Interviewer: The target is a bacterial RNase H type-1 domain-containing protein, and the site is a patch of helices and an adjoining loop.

The target sequence is: MVEDITPPKRIVLIFDGGSRGNPGPAYGSYRLELPDLPPMDRSIEFEEPLTNNQAEYRTLLAALETLVELLEQRGTPTHGTILEIQTDSELVARQLSGVYKVRNPKLQPLYDRVRALLARFDHWEVHWQPREVIYQYFGH

The starting design, a 66-residue minibinder, is: QSNLSYFVDDYGLAAILRKEDYEKFKKRFPKKGEYKEIDGKYYFQSDENVSESDLKELVKFLDSVR

The predicted pose of the binder on its target:
Amino acid sequence: MVEDITPPKRIVLIFDGGSRGNPGPAYGSYRLELPDLPPMDRSIEFEEPLTNNQAEYRTLLAALETLVELLEQRGTPTHGTILEIQTDSELVARQLSGVYKVRNPKLQPLYDRVRALLARFDHWEVHWQPREVIYQYFGH
Amino acid sequence: QSNLSYFVDDYGLAAILRKEDYEKFKKRFPKKGEYKEIDGKYYFQSDENVSESDLKELVKFLDSVR
């Protein structure tokens, strides 16, 4: 019997999305930190007007899609890893952790798509962070 | 101290409240949503079909303690 005493690898996903006017012109940024790779930062300008919460979910979704594609390209299995998600959005953090129900029908499809991608990971966590912590990465 | 936050849209309101405000809020709006105490934080989420009038009262309270 082979025992695996190696600590699980940790992938960190940090994101922030927002809009001017809520709804209005919308943007997002995310950072992926994988073992053995330099951090990857990306910025998004959404073509359609979004609410702040839609922008948060759209940004998280984009980050997860990029992460899954990267892992597939590298042939990296998702088992034996922990995906740590960091956000200053109370709503997203609490909806993902089950504290808040998703009531908004415009958010429900985004939430469902995010949960489908998260289901590929054996373990994932969402950690709320103060805005000051997230601001240090993206300036917004 | 800013442990208070809330959001509101056409489909309801969700809030994190300071402990003192949570007890007052719960006494004032006992049947307008769900209350949870998790890891020293105090959460409220309004019912799915909360009225526009109730939302205005909930927001008025939250703004008054901000």
């Amino acid at each position: 019997m082979v025992e695996d005493i190696t600590p699980p690898k940790r992938i960190v996903l940090i994101f922030d999305g927002g809009s001017r006017g809520n709804p209005g012109p919308a943007y997002g940024s995310y950072r992926l930190e994988l073992p053995d790779l330099p951090p990857m930062d990306r910025s998004i300008e959404f073509e359609e007007p979004l609410t702040n919460n839609q922008a948060e979910y759209r940004t998280l979704l984009a980050a997860l899609e990029t992460l899954v594609e990267l892992l597939e390209q590298r042939g990296t299995p998702t088992h034996g890893t922990i995906l740590e998600i960091q956000t200053d959005s109370e709503l997203v953090a609490r909806q993902l952790s089950g504290v808040y129900k998703v009531r908004n029908p415009k958010l429900q499809p985004l939430y469902d798509r995010v949960r489908a991608l998260l289901a590929r990971f054996d373990h994932w966590e969402v950690h709320w962070q103060p805005r000051e912590v997230i601001y240090q990465y993206f300036g917004h | 101290q800013s442990n208070l936050s809330y959001f509101v849209d056409d489909y309801g309101l969700a809030a994190i409240l300071r402990k003192e405000d949570y007890e007052k809020f719960k006494k004032r709006f006992p049947k307008k949503g769900e209350y949870k105490e998790i890891d020293g934080k105090y959460y409220f989420q309004s019912d799915e079909n909360v009225s526009e009038s109730d939302l205005k009262e909930l927001v008025k309270f939250l703004d008054s303690v901000r």

How do they meet?

Designer: All structures and outcomes here are computed, with nothing measured experimentally. The binder sets four strands and nearby loops against the site. The target contributes Asn53, Glu90, Leu91 and Arg94 from helices, and much of the loop from Gly98 to Pro105.

Interviewer: Each round mutates the best design so far. What does Gln45Lys do to the starting binder?

Designer: It ranks far worse. Gln45, on the binder's fourth strand, rests against target Tyr100 and Lys101 and hydrogen bonds to the Lys101 backbone. The lysine variant has no reliable docked arrangement, so its contacts are unknown. It may lose that bond while bringing two positive charges together.

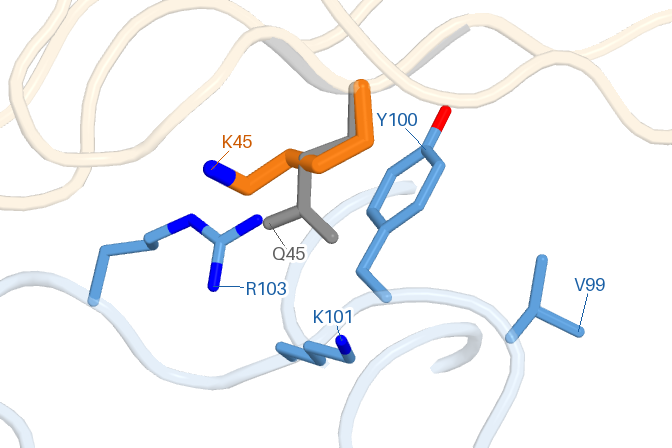
Gln45Lys is laid onto the earlier pose, with the old side chain gray, the new one orange, and target Val99, Tyr100, Lys101 and Arg103 blue. The close-ups each come from a single predicted structure, whose polar contacts are dashed; the text follows the consensus of the predictions, so the two can differ.

Interviewer: What about Tyr11Trp?

Designer: That is a large predicted loss. From a binder loop, Tyr11 lies against target Arg103, Asn104 and Pro105. With tryptophan, the binder's placement is uncertain. Both residues are aromatic, but the larger double ring may fit this stretch poorly.

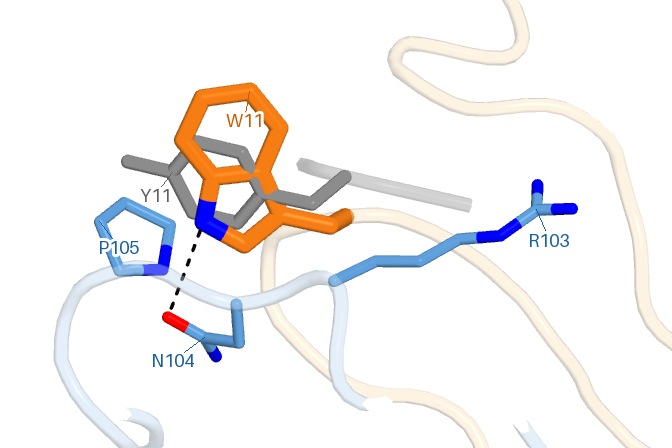
Tyr11Trp is shown with target Arg103, Asn104 and Pro105.

Interviewer: How does Glu48Ala fare?

Designer: It underperforms in silico. Glu48, in a binder loop, leans on target Arg103, and the alanine variant cannot be placed with confidence. Alanine removes both reach and negative charge, either of which could matter beside an arginine.

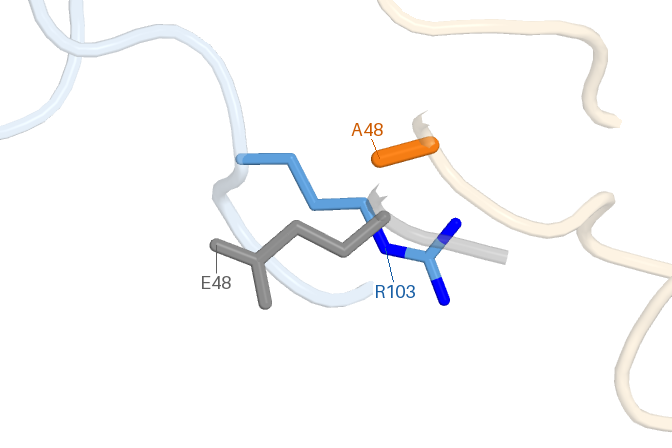
Glu48Ala appears beside target Arg103.

Interviewer: And Ala14Leu?

Designer: It ranks worse. Ala14, on the binder's second strand, touches target Tyr100, whereas leucine leaves the docking unsettled. A hydrophobic side chain generally suits an aromatic neighbor, but leucine may extend too far for this space.

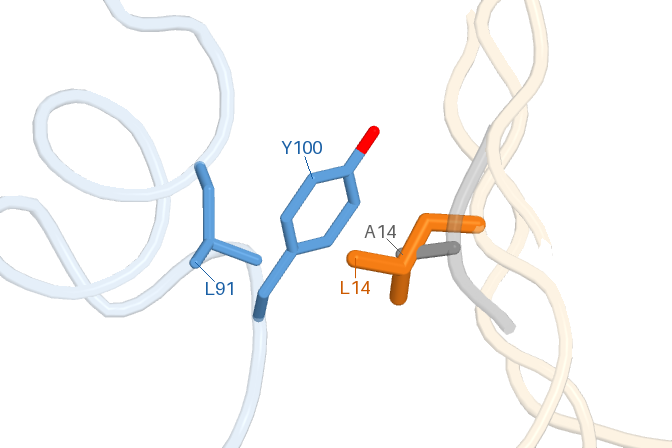
Ala14Leu is drawn with target Leu91 and Tyr100.

Interviewer: What happens with Glu48Trp?

Designer: The predicted loss is large. The binder's glutamate contact with target Arg103 gives way to an uncertain complex. Tryptophan can stack on arginine, but here it probably adds awkward bulk while removing a complementary charge.

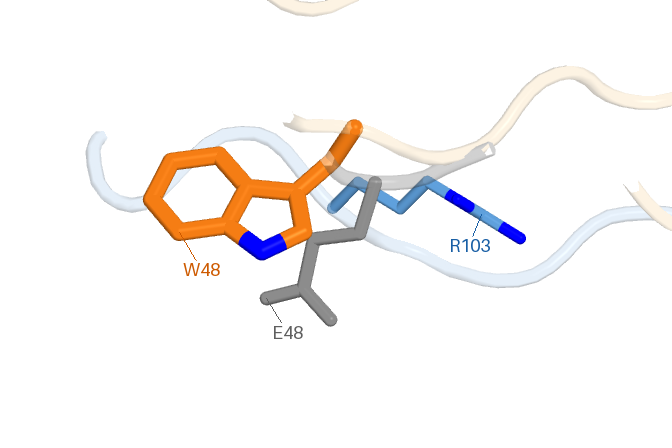
Glu48Trp is shown next to target Arg103.

Interviewer: How does Ile38Val compare?

Designer: It ranks worse than the starting design. Ile38, on the binder's third strand, makes a hydrophobic contact with target Val99. No dependable pose emerges with valine, which is one carbon smaller and may fall short of its partner.

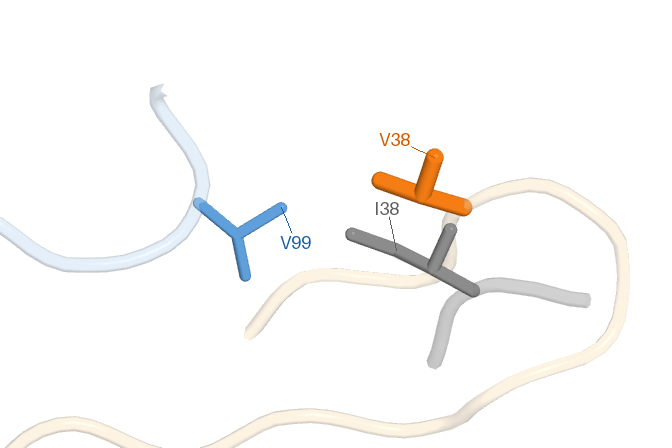
Ile38Val appears with target Val99.

Interviewer: What comes of Ala15Asn?

Designer: It underperforms by a wide margin in silico. Ala15, on the binder's second strand, hydrogen bonds through its backbone to target Tyr100. Asparagine has the same backbone atoms, yet the variant's position is unresolved. Its larger, polar side chain might disturb how the strand sits.

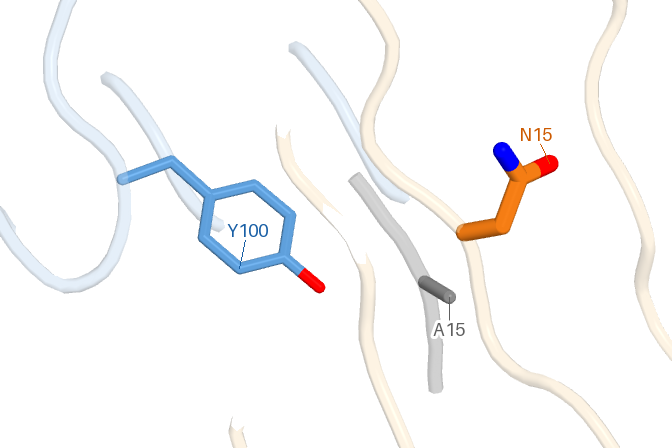
Ala15Asn is drawn beside target Tyr100.

Interviewer: And Ala14Val?

Designer: It ranks better and becomes the best design so far. Valine keeps alanine's contact with target Tyr100, and binder Phe7 gains one with target Asn53. Given the leucine result, I infer room for a modest increase in size. Valine also branches close to the backbone, a shape that suits strands.

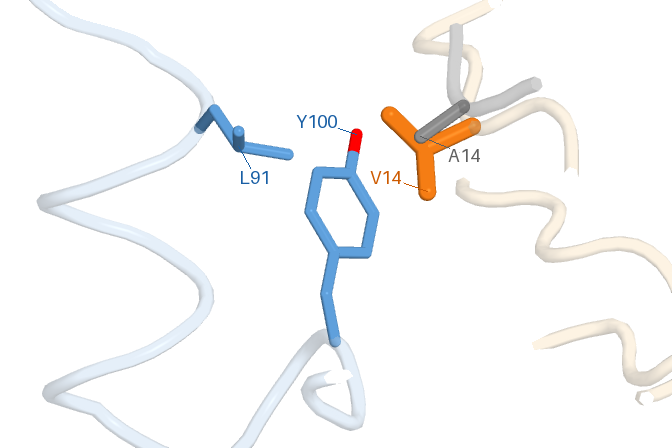
Ala14Val is shown with target Leu91 and Tyr100.

Interviewer: With Val14 carried forward, what does Tyr43Phe do?

Designer: It brings a large predicted loss. Tyr43, on the binder's fourth strand, nestles against target Arg94, Val99 and Tyr100. Phenylalanine keeps the ring, but the complex is no longer well defined. Only the hydroxyl is removed, which suggests that this polar tip matters, perhaps because Arg94 is near.

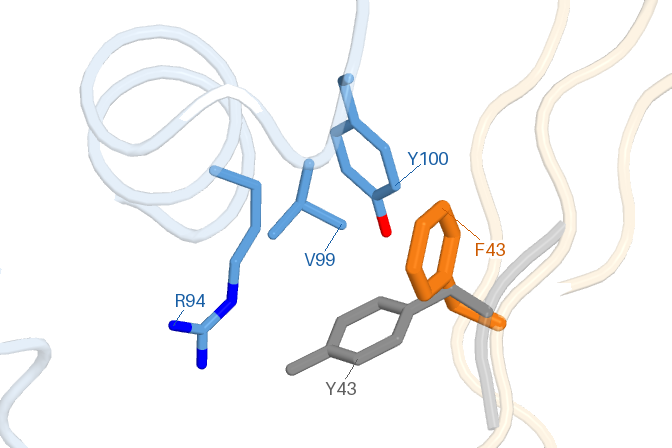
Tyr43Phe is overlaid on the earlier pose with target Arg94, Val99 and Tyr100.

Interviewer: What about Lys41Glu?

Designer: It ranks far worse. Lys41, on the binder's fourth strand, sits near target Arg94, which is also positive. Reversing the charge should in principle replace repulsion with attraction, yet the variant has no trustworthy placement. The contacts do not explain this result.

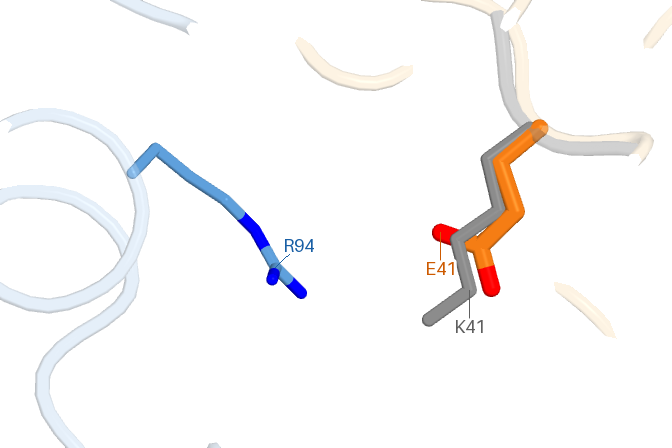
Lys41Glu is laid onto the earlier pose beside target Arg94.

Interviewer: How does the round with Asp47Gln go?

Designer: The variant underperforms heavily in silico. Asp47, in a binder loop, only grazes target Arg103, but glutamine leaves the docking in doubt. So faint a contact explains little, though aspartate's charge or its influence on loop shape could be involved.

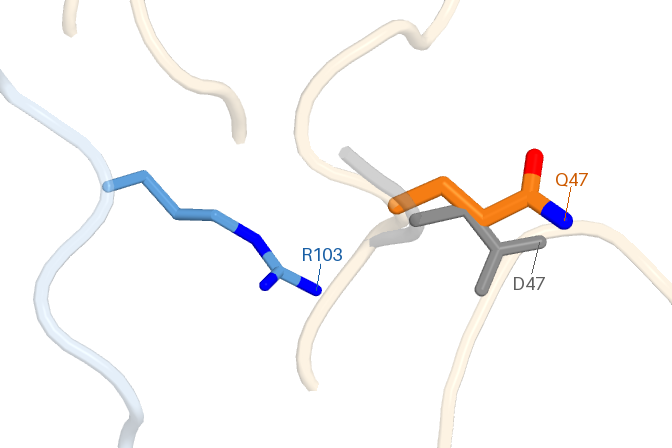
Asp47Gln is superimposed on the earlier pose with target Arg103.

Interviewer: And Asp47Tyr?

Designer: This too is a large predicted loss. The binder's glancing contact with target Arg103 is replaced by no clear arrangement. Two quite different neutral replacements both fare poorly, which points to a role for the short, acidic side chain.

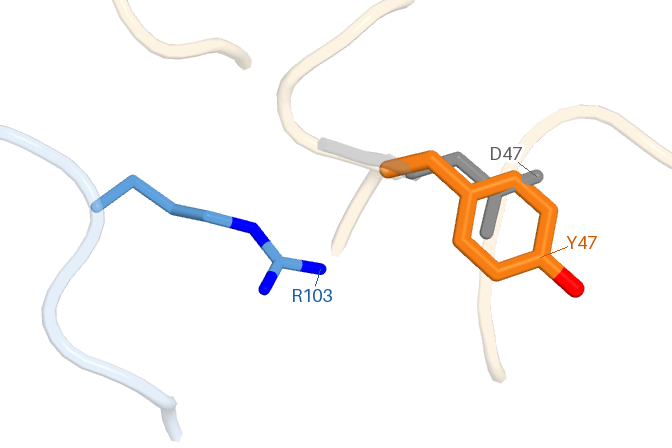
Asp47Tyr is set on the earlier pose near target Arg103.

Interviewer: What does Glu48Met give?

Designer: It ranks worse. Methionine lies against target Arg103 just as the binder's glutamate does, so touching that residue seems insufficient. Alanine, tryptophan and methionine all remove the negative charge, making electrostatic attraction a plausible advantage of glutamate, although no salt bridge is modelled there.

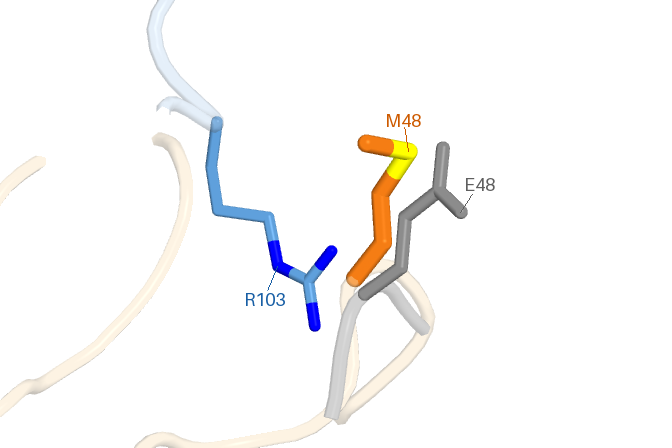
Glu48Met is drawn with target Arg103.

Interviewer: How about Tyr11Ala?

Designer: A large loss is predicted. Alanine removes the binder ring that spans target Arg103, Asn104 and Pro105, and no convincing pose remains. Together with the tryptophan result, this suggests that the loop needs a broad side chain of about tyrosine's size.

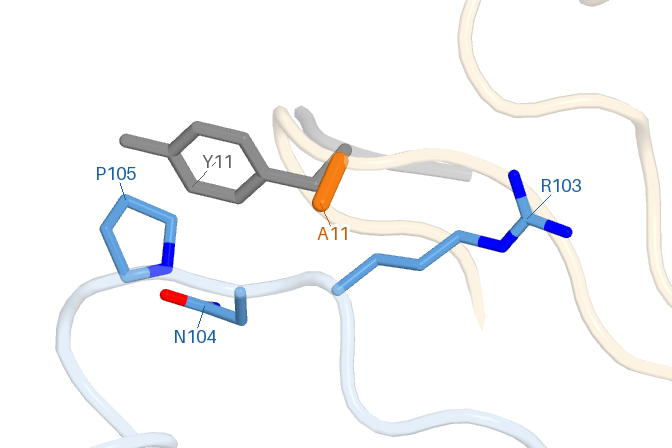
Tyr11Ala appears with target Arg103, Asn104 and Pro105.

Interviewer: What is the outcome for Gln45Phe?

Designer: It ranks far worse. Phenylalanine could in principle cover target Tyr100 and Lys101 as the binder's glutamine does, but its side chain cannot hydrogen bond to the Lys101 backbone. That may be why the docking becomes uncertain.

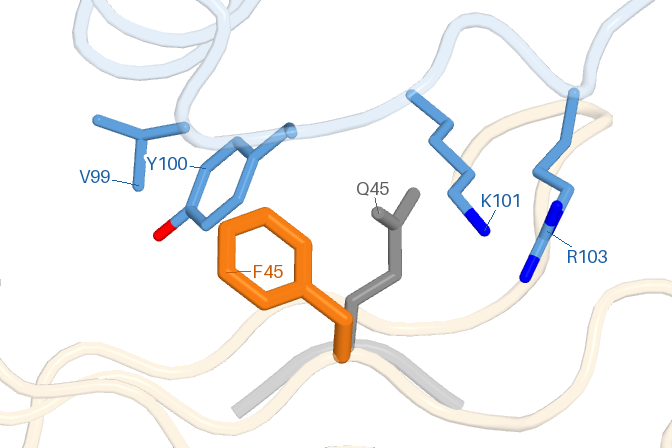
Gln45Phe is overlaid on the earlier pose with target Val99, Tyr100, Lys101 and Arg103.

Interviewer: And Gln45Trp?

Designer: It underperforms sharply in silico, again without a settled pose. Tryptophan can donate a hydrogen bond, but from a bulky, rigid ring. Across all three replacements, the likely lesson is that glutamine's slender amide has the geometry to reach the target's Lys101 backbone while fitting beside Tyr100.

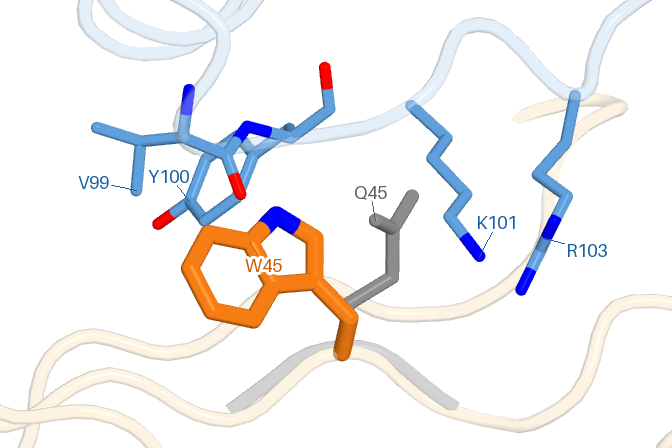
Gln45Trp is laid onto the earlier pose with target Val99, Tyr100, Lys101 and Arg103.

Interviewer: What happens with Ile16Arg?

Designer: It is a large predicted gain and is kept. On the binder's second strand, isoleucine puts a hydrophobic group against target Glu90, whereas arginine forms a salt bridge with it. Binder Ser5 also gains a hydrogen bond to Glu90, and binder Tyr43 gains one to target Arg94. Binder Lys41 no longer holds its like charge close to Arg94. Pairing the acid probably drives the gain, though these accompanying shifts may contribute.

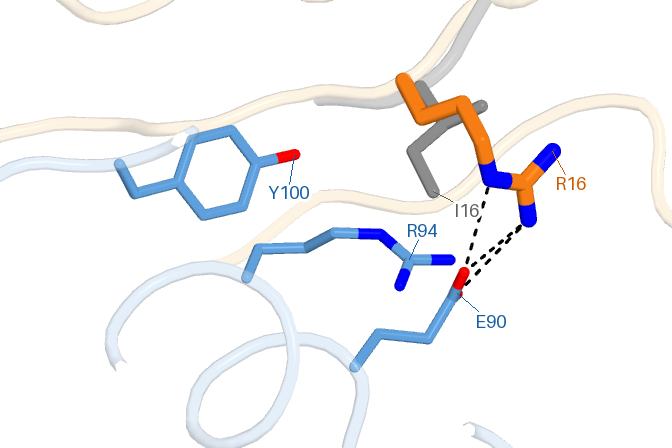
Ile16Arg is shown with target Glu90, Arg94 and Tyr100.

Interviewer: Which design is best overall?

Designer: The one carrying Ala14Val and Ile16Arg. It ranks far better than the start, and its interface is predicted with confidence.

Its sequence is: QSNLSYFVDDYGLVARLRKEDYEKFKKRFPKKGEYKEIDGKYYFQSDENVSESDLKELVKFLDSVR

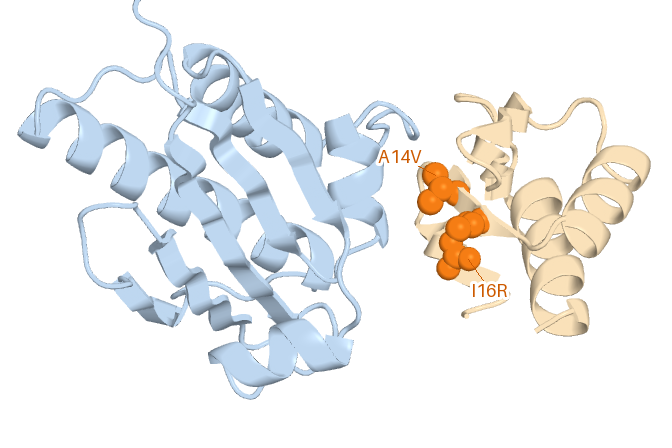
The whole final complex has the target in pale blue and the binder in pale orange, with the Ala14Val and Ile16Arg side chains as orange spheres.

Interviewer: What does this target want from a binder?

Designer: At the target's helices, the predictions favor a positive partner for Glu90, supplied by binder Arg16 with a hydrogen bond from Ser5. The binder's aromatic Phe7 covers target Asn53 and Leu91, and its Tyr43 offers both a ring and a hydroxyl to target Arg94.

Along the target's loop, they favor closely sized side chains: the binder's compact Val14 against Tyr100, its hydrophobic Ile38 against Val99, its Gln45 amide at the Lys101 backbone, and its Tyr11 ring across Arg103 to Pro105. Acidic residues are preferred at binder positions 47 and 48, near target Arg103.

Other modelled links have not been probed by mutation. Binder Asp9 hydrogen bonds to target Asn104, binder Glu34 forms a salt bridge with target Lys101, binder Lys36 reaches the backbone of target Val99, and the backbone of binder Ser46 bonds to target Arg103.

Within the binder, the predictions argue against leucine at 14, asparagine in place of the backbone-bonding Ala15, shortening Ile38, resizing Tyr11, removing the Tyr43 hydroxyl, and lysine or aromatic rings at 45. They also disfavor glutamate at 41, so even a charge swap that looks complementary needs checking in the whole complex.